User: The target is antibiotic biosynthesis monooxygenase: MVKKAIWVMLKAKPGKEAEVEAFLSQGGAMANEEPLTVNWYGVKIAPGMYGVFDTFADEEGRDAHLNGEIAKALMASAPDLFSNEIKIEKMEVLASK

The starting nanobody, numbered sequentially along its chain, is: QVQLVESGGGMVQPGGSLRLSCAASGFDLREATNSWVRRAPGKGPEWVSTINPGGGGTSYADSVKGRFTISRDNAKNTLYLQMNSLKPEDTALYYCATLLEREGTITFHWGQGTQVTVSS

Here is the predicted structure of the unmutated complex.
Amino acid sequence: MVKKAIWVMLKAKPGKEAEVEAFLSQGGAMANEEPLTVNWYGVKIAPGMYGVFDTFADEEGRDAHLNGEIAKALMASAPDLFSNEIKIEKMEVLASK
Amino acid sequence: QVQLVESGGGMVQPGGSLRLSCAASGFDLREATNSWVRRAPGKGPEWVSTINPGGGGTSYADSVKGRFTISRDNAKNTLYLQMNSLKPEDTALYYCATLLEREGTITFHWGQGTQVTVSS
Repeated sequence: MVKKAIWVMLKAKPGKEAEVEAFLSQGGAMANEEPLTVNWYGVKIAPGMYGVFDTFADEEGRDAHLNGEIAKALMASAPDLFSNEIKIEKMEVLASK
Repeated sequence: QVQLVESGGGMVQPGGSLRLSCAASGFDLREATNSWVRRAPGKGPEWVSTINPGGGGTSYADSVKGRFTISRDNAKNTLYLQMNSLKPEDTALYYCATLLEREGTITFHWGQGTQVTVSS
């Protein structure tokens, strides 16, 4: 049962859309190796606009993900890929199915 | 306004040492996760090292373990990277990056970088 979540909106720099989509696909593959990350969704909102929504059973699982390899990859790649100020929103899951 | 300004880069011979500095303003480094990242010519970005908030510890990429040391001077609000036994492969633009949490929102900040060149 998931109780905690993260949302991140990512706006690709012009001309970097393919690279961002590849980055998100890679993130999904890496998330499969994170035992405490329950769901991980890389989504396209609109042309050039993306997001990541991921869920966890508790705060410990969320903290493990935030200290993990996906977070390191985001920190390293963000200056090249994204034009927005990146904000990672911590959330509580009120309902899930 | 959050600012990060790197300095201390330069040219050095193989086997030499450099200390990089990252002066922070607009926030307290003690409250943030601070990292060094590098970009070698023709290569993608590579995470180098992280120091966690408070006393939460440090971590290093395998390629730099035992040679590089990350540290923080809280009085000067400055992050350091001590680089020893430098190799040509360490040639890169080095920049600091910060994850800052306030009220459930984590923001990401980085500087413009300082160049390190290891060459005879």

Expert: All structures and binding outcomes here are computed, with no measurements behind them.

User: Evaluate T105Y in the binder's CDR3, where threonine touches target K87 and hydrogen-bonds to E89.

Expert: Predicted affinity shows no discernible change, so the starting design remains the baseline. Tyrosine keeps the contact with target K87 but loses E89, suggesting that this hydrogen bond is dispensable.

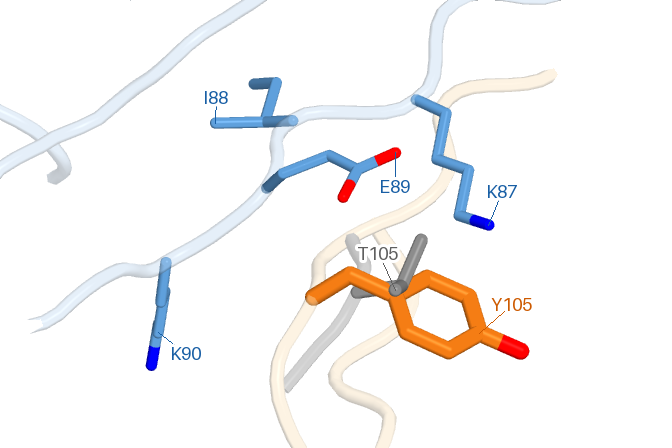
T105Y is shown with the old side chain gray, the new one orange, and target K87, I88, E89 and K90 blue. Throughout, dashed lines are the polar contacts of just the one model drawn; the text goes by what most predictions agree on, which may be fewer bonds.

User: Binder T33, in CDR1, has no stable target contact. Does T33E lose affinity?

Expert: No, it gains predicted affinity and becomes the baseline. Glutamate finds no stable partner either. Elsewhere, binder H109 and W110 pick up target E85, and W110 also reaches N84, while other contacts lapse. Nothing at position 33 itself explains the gain.

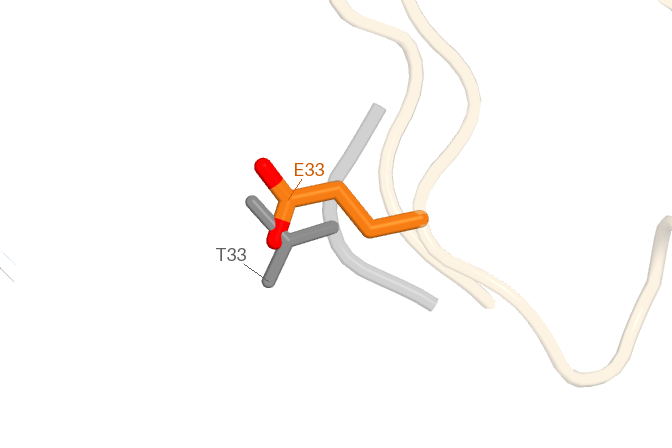
T33E is shown with no target residue near enough to draw.

User: Binder F108, in CDR3, rests against target M75, A78 and I86, with a backbone hydrogen bond to I86. What happens with F108Y?

Expert: Predicted binding decreases. Tyrosine keeps those contacts and adds a hydrogen bond to the target's M75 backbone, but binder W110 loses target N84, E85 and I86. The hydroxyl may fit poorly in this nonpolar patch and disturb the packing nearby.

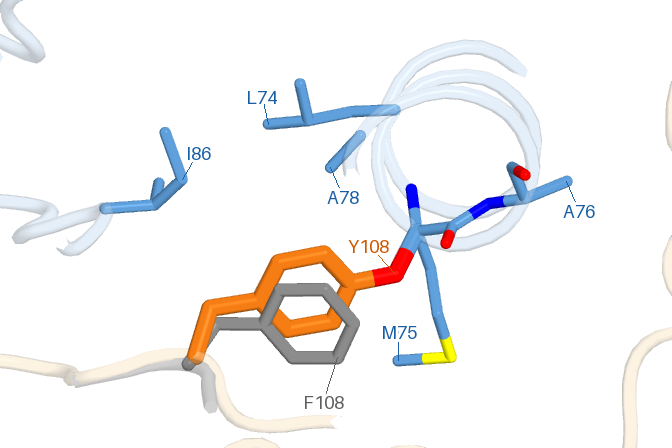
F108Y is shown with target M75, A78 and I86.

User: Evaluate F108R at the same site.

Expert: Predicted affinity falls sharply. No reliable bound arrangement emerges, so there are no contacts to interpret. Burying a charge among nonpolar side chains is probably costly.

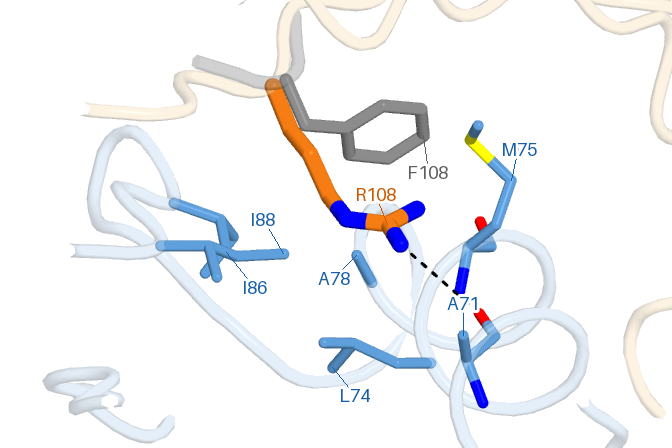
F108R is shown with target M75, A78 and I86.

User: Does F108W, with a larger ring against that patch, lose affinity?

Expert: Yes, the predicted loss is large. Tryptophan keeps target M75 and I86 and reaches A71, L74 and I88, but leaves A78, while binder W110 loses target N84 and E85. The ring may be too bulky to sit comfortably, despite its wider reach.

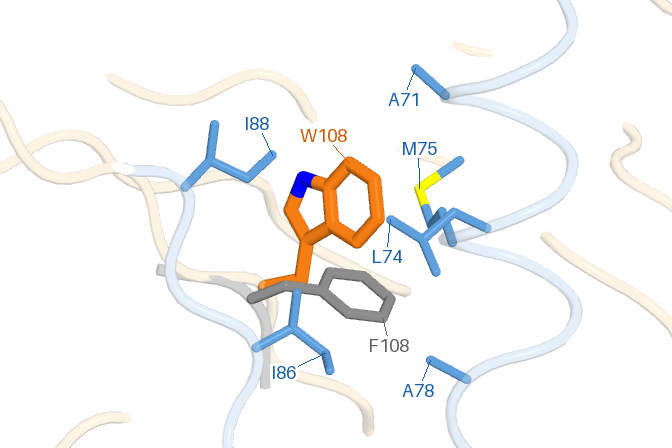
F108W is shown with target A71, L74, M75, I86 and I88.

User: In the baseline, binder T105 touches and hydrogen-bonds to target E89. What does T105N do?

Expert: Modelled binding decreases. Asparagine only grazes target I88, E89 and K90, and binder G104 loses its backbone bond to target K90. Threonine and the tolerated tyrosine both suit an extended strand better than asparagine, so backbone shape may be what matters.

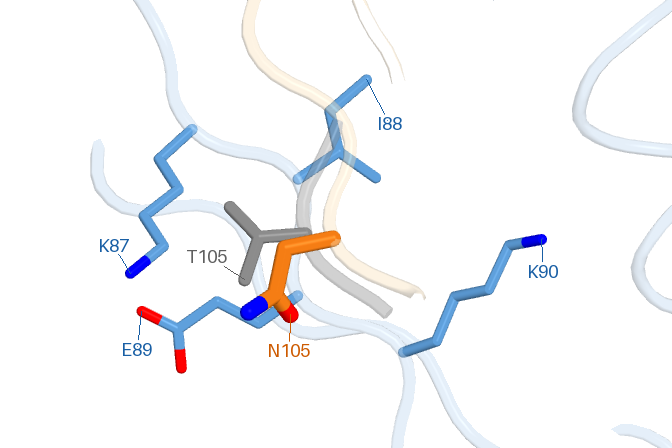
T105N is shown with target I88, E89 and K90.

User: Evaluate T107N, where the CDR3 threonine only brushes target E85, I86 and K87.

Expert: There is no clear effect on predicted affinity, and T107 stays. Asparagine lightly contacts target I86 and K87, so neither side chain seems to contribute much.

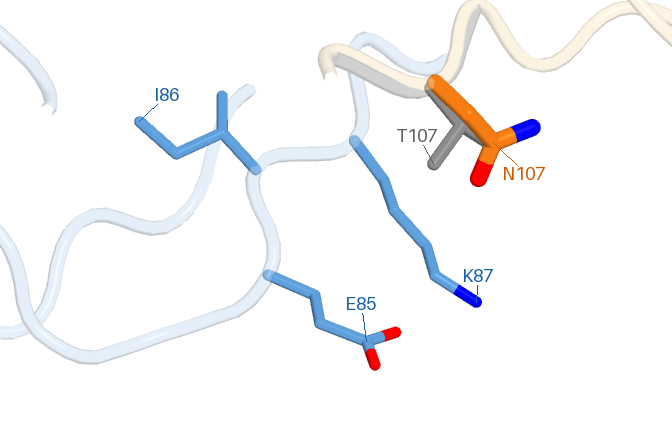
T107N is shown with target E85, I86 and K87.

User: Binder E101, in CDR3, forms a salt bridge with target K90. Does E101V lose affinity?

Expert: Yes, predicted affinity drops. Valine makes no lasting target contact, and binder T105 loses its packing against target E89. Removing the charge pair is the likely cause.

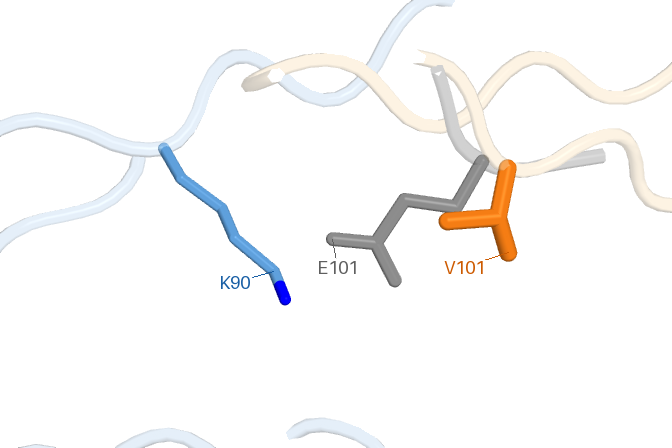
E101V is shown with target K90.

User: Returning to binder F108, against target M75, A78 and I86, what happens with F108L?

Expert: Predicted binding increases, and F108L joins T33E in the baseline. Leucine gives up target A78 but retains M75, I86 and the backbone bond. Binder W47 regains target K72, although H109 and W110 lose target E85. A compact hydrophobic side chain may fit this patch more easily than a ring.

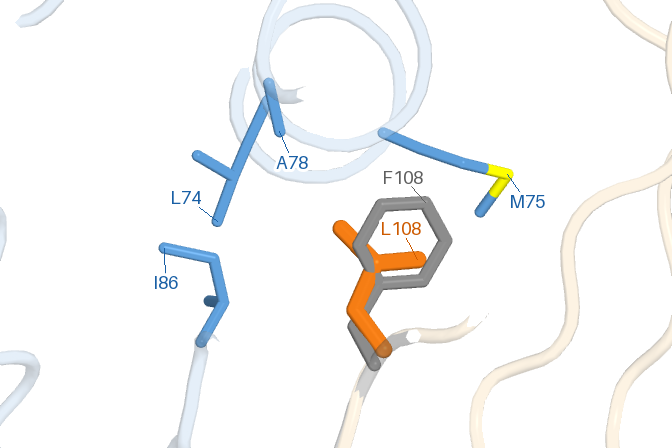
F108L is shown with target L74, M75, A78 and I86.

User: Evaluate E101F, replacing the glutamate paired with target K90.

Expert: Computed affinity decreases greatly. Like valine, phenylalanine finds no steady partner, suggesting that hydrophobic bulk cannot replace a negative charge beside this lysine.

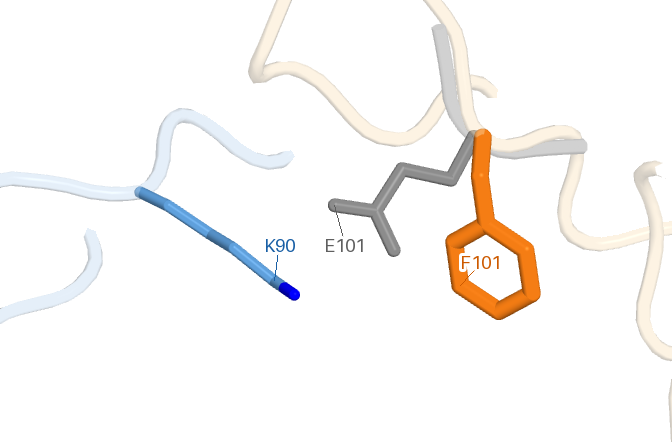
E101F is shown with target K90.

User: Binder E33 now lies at the fringe of target N67 and M75. Does E33D lose affinity?

Expert: No, predicted affinity is preserved, and the baseline keeps E33. Aspartate just brushes target N67, while binder Y95 loses its contacts with target A76 and P79. Either length of acidic side chain appears acceptable.

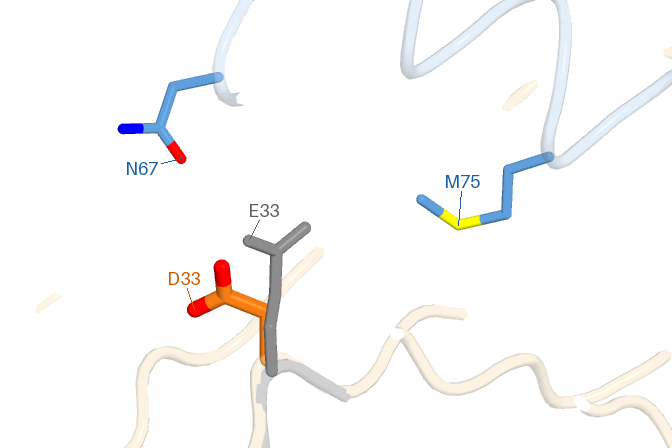
E33D is shown with target N67 and M75.

User: Binder I106, in CDR3, touches target L66 and I88 and pairs with the I88 backbone. What happens with I106V?

Expert: Modelled binding stays put, so I106 remains. The shorter valine loses target L66 but preserves both interactions with I88, implying that the L66 contact adds little.

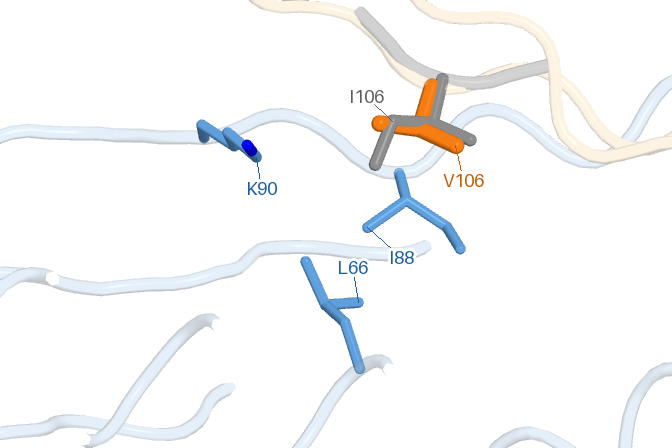
I106V is shown with target L66, I88 and K90.

User: Evaluate L99W/I106N. In CDR3, L99 leans on target M75, while I106 meets target L66 and I88.

Expert: Predicted affinity falls steeply. Tryptophan contacts target L74, I86 and I88 instead of M75, and asparagine keeps only the backbone bond to I88. Crowding at binder position 99 or lost hydrophobic packing at 106 could be responsible, but this round cannot separate them.

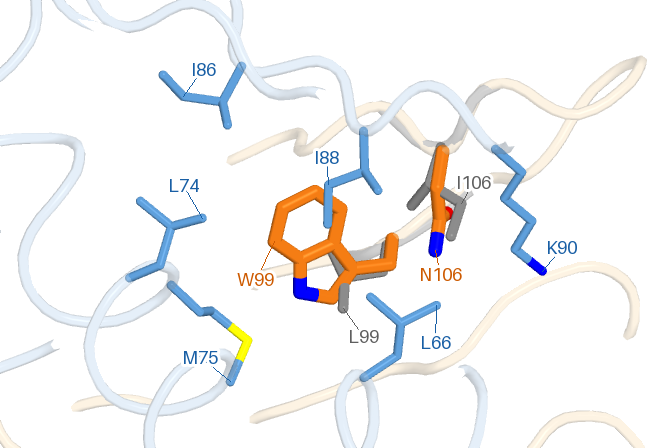
L99W/I106N is shown with target L66, L74, M75, I86 and I88.

User: Binder N52, in CDR2, makes no consistent target contact. Does N52K lose affinity?

Expert: No, it is predicted to gain affinity, and N52K enters the baseline. Lysine hydrogen-bonds to target N67, and binder W110 gains contact with target I86. The longer side chain probably spans a gap that asparagine cannot.

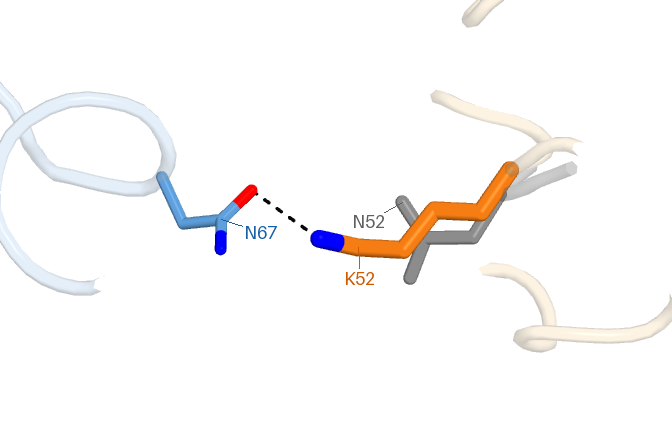
N52K is shown with target N67.

User: Binder L108 sits against target M75 and I86. What does L108S do to binding?

Expert: Predicted binding weakens greatly. Serine keeps the backbone pairing and adds another hydrogen bond to the target's I86 backbone, but leucine's packing disappears, and binder V37 loses target M75. The extra bond apparently cannot make up for the missing nonpolar contact.

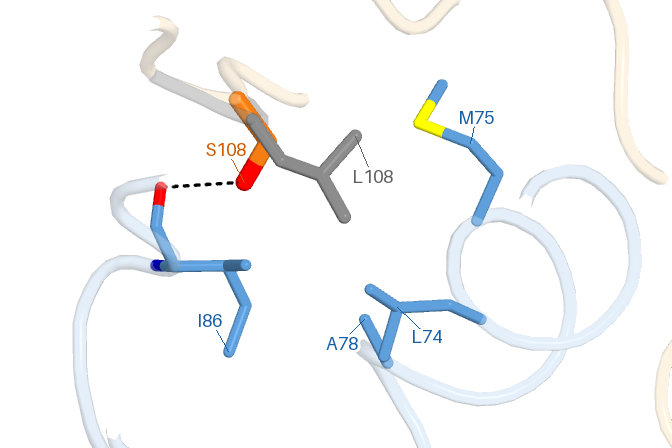
L108S is shown with target M75, A78 and I86.

User: Evaluate L108H, replacing that same leucine.

Expert: Expected affinity is far lower, and the complex cannot be modelled with confidence. A polar ring is plausibly a poor match for this hydrophobic patch.

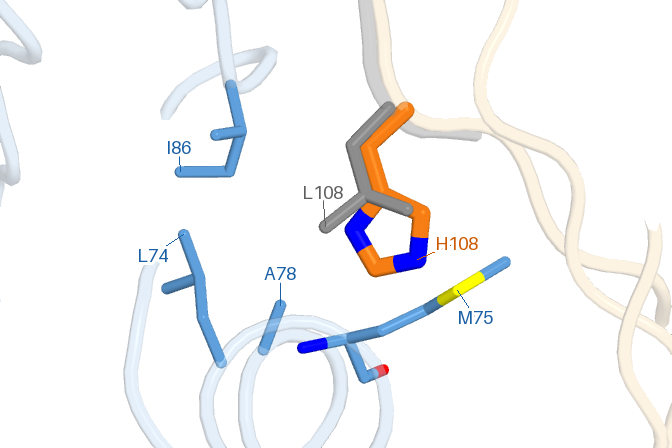
L108H is shown with target M75, A78 and I86.

User: Binder D28, in CDR1, has no regular target partner, while I106 touches target L66 and I88. Does D28A/I106L lose affinity?

Expert: No, predicted affinity rises, and both substitutions join the baseline. Alanine makes no stable contact. Leucine keeps the backbone bond to target I88 and shifts its packing to K90, while binder L99 loses target M75. The repacking may help, but neither substitution can be credited alone.

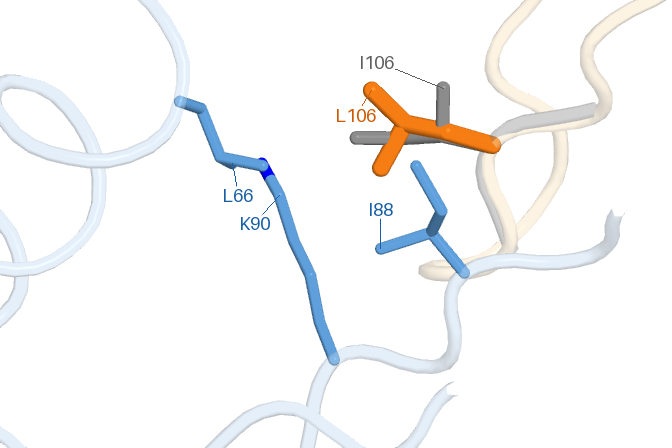
I106L is shown with target L66, I88 and K90.

User: Binder L99 now only skims target I88. What happens with L99R?

Expert: Predicted binding holds level, and L99 stays. Arginine hydrogen-bonds to target N67 and the L66 backbone, while binder H109 loses its hydrogen bond to target E85. These changes may offset each other.

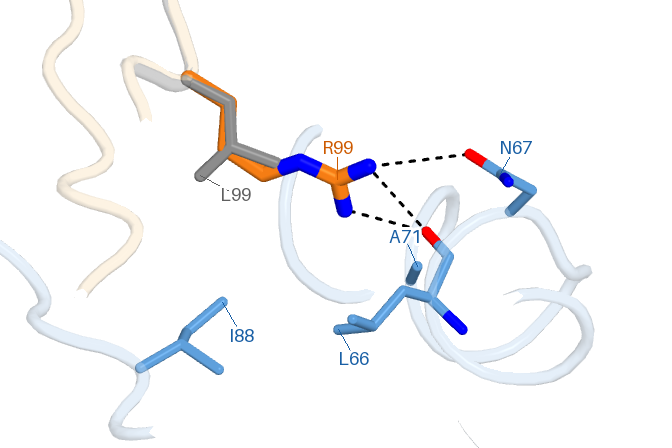
L99R is shown with target L66, N67, A71 and I88.

User: Which design is best overall?

Expert: The D28A/T33E/N52K/I106L/F108L variant has a confidently modelled interface and is predicted to bind far better than the start. Its sequence is: QVQLVESGGGMVQPGGSLRLSCAASGFALREAENSWVRRAPGKGPEWVSTIKPGGGGTSYADSVKGRFTISRDNAKNTLYLQMNSLKPEDTALYYCATLLEREGTLTLHWGQGTQVTVSS

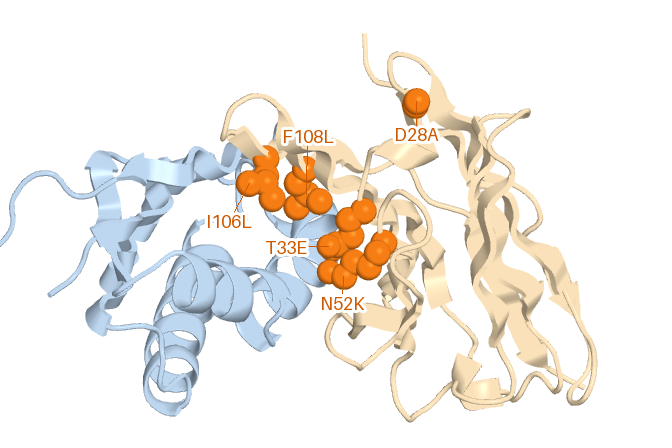
The final complex is shown with the target pale blue, the binder pale orange and the substituted side chains as orange spheres.

User: What does this target want from a binder?

Expert: The predictions favor a CDR3 that runs alongside the target's strand, with backbone hydrogen bonds from binder positions 104, 106 and 108 to target K90, I88 and I86. Beside it, binder framework residues V37, P45, W47, Y95 and W110 cover the target's helical surface between K72 and P79.

At binder position 108, they favor a medium-sized hydrophobic side chain against target M75 and I86, with leucine ahead of phenylalanine. They also favor glutamate at 101 for target K90, lysine at 52 for target N67, an aliphatic residue at 106 and a strand-compatible one at 105. An acidic residue at 33 helps for unclear reasons, while 99 tolerates arginine and 107 asparagine.

The changes to avoid, on these predictions, are polar, charged or oversized side chains at 108, hydrophobic replacements at 101, asparagine at 105 and the L99W/I106N pair. Extra hydrogen bonds or contacts do not by themselves improve predicted binding.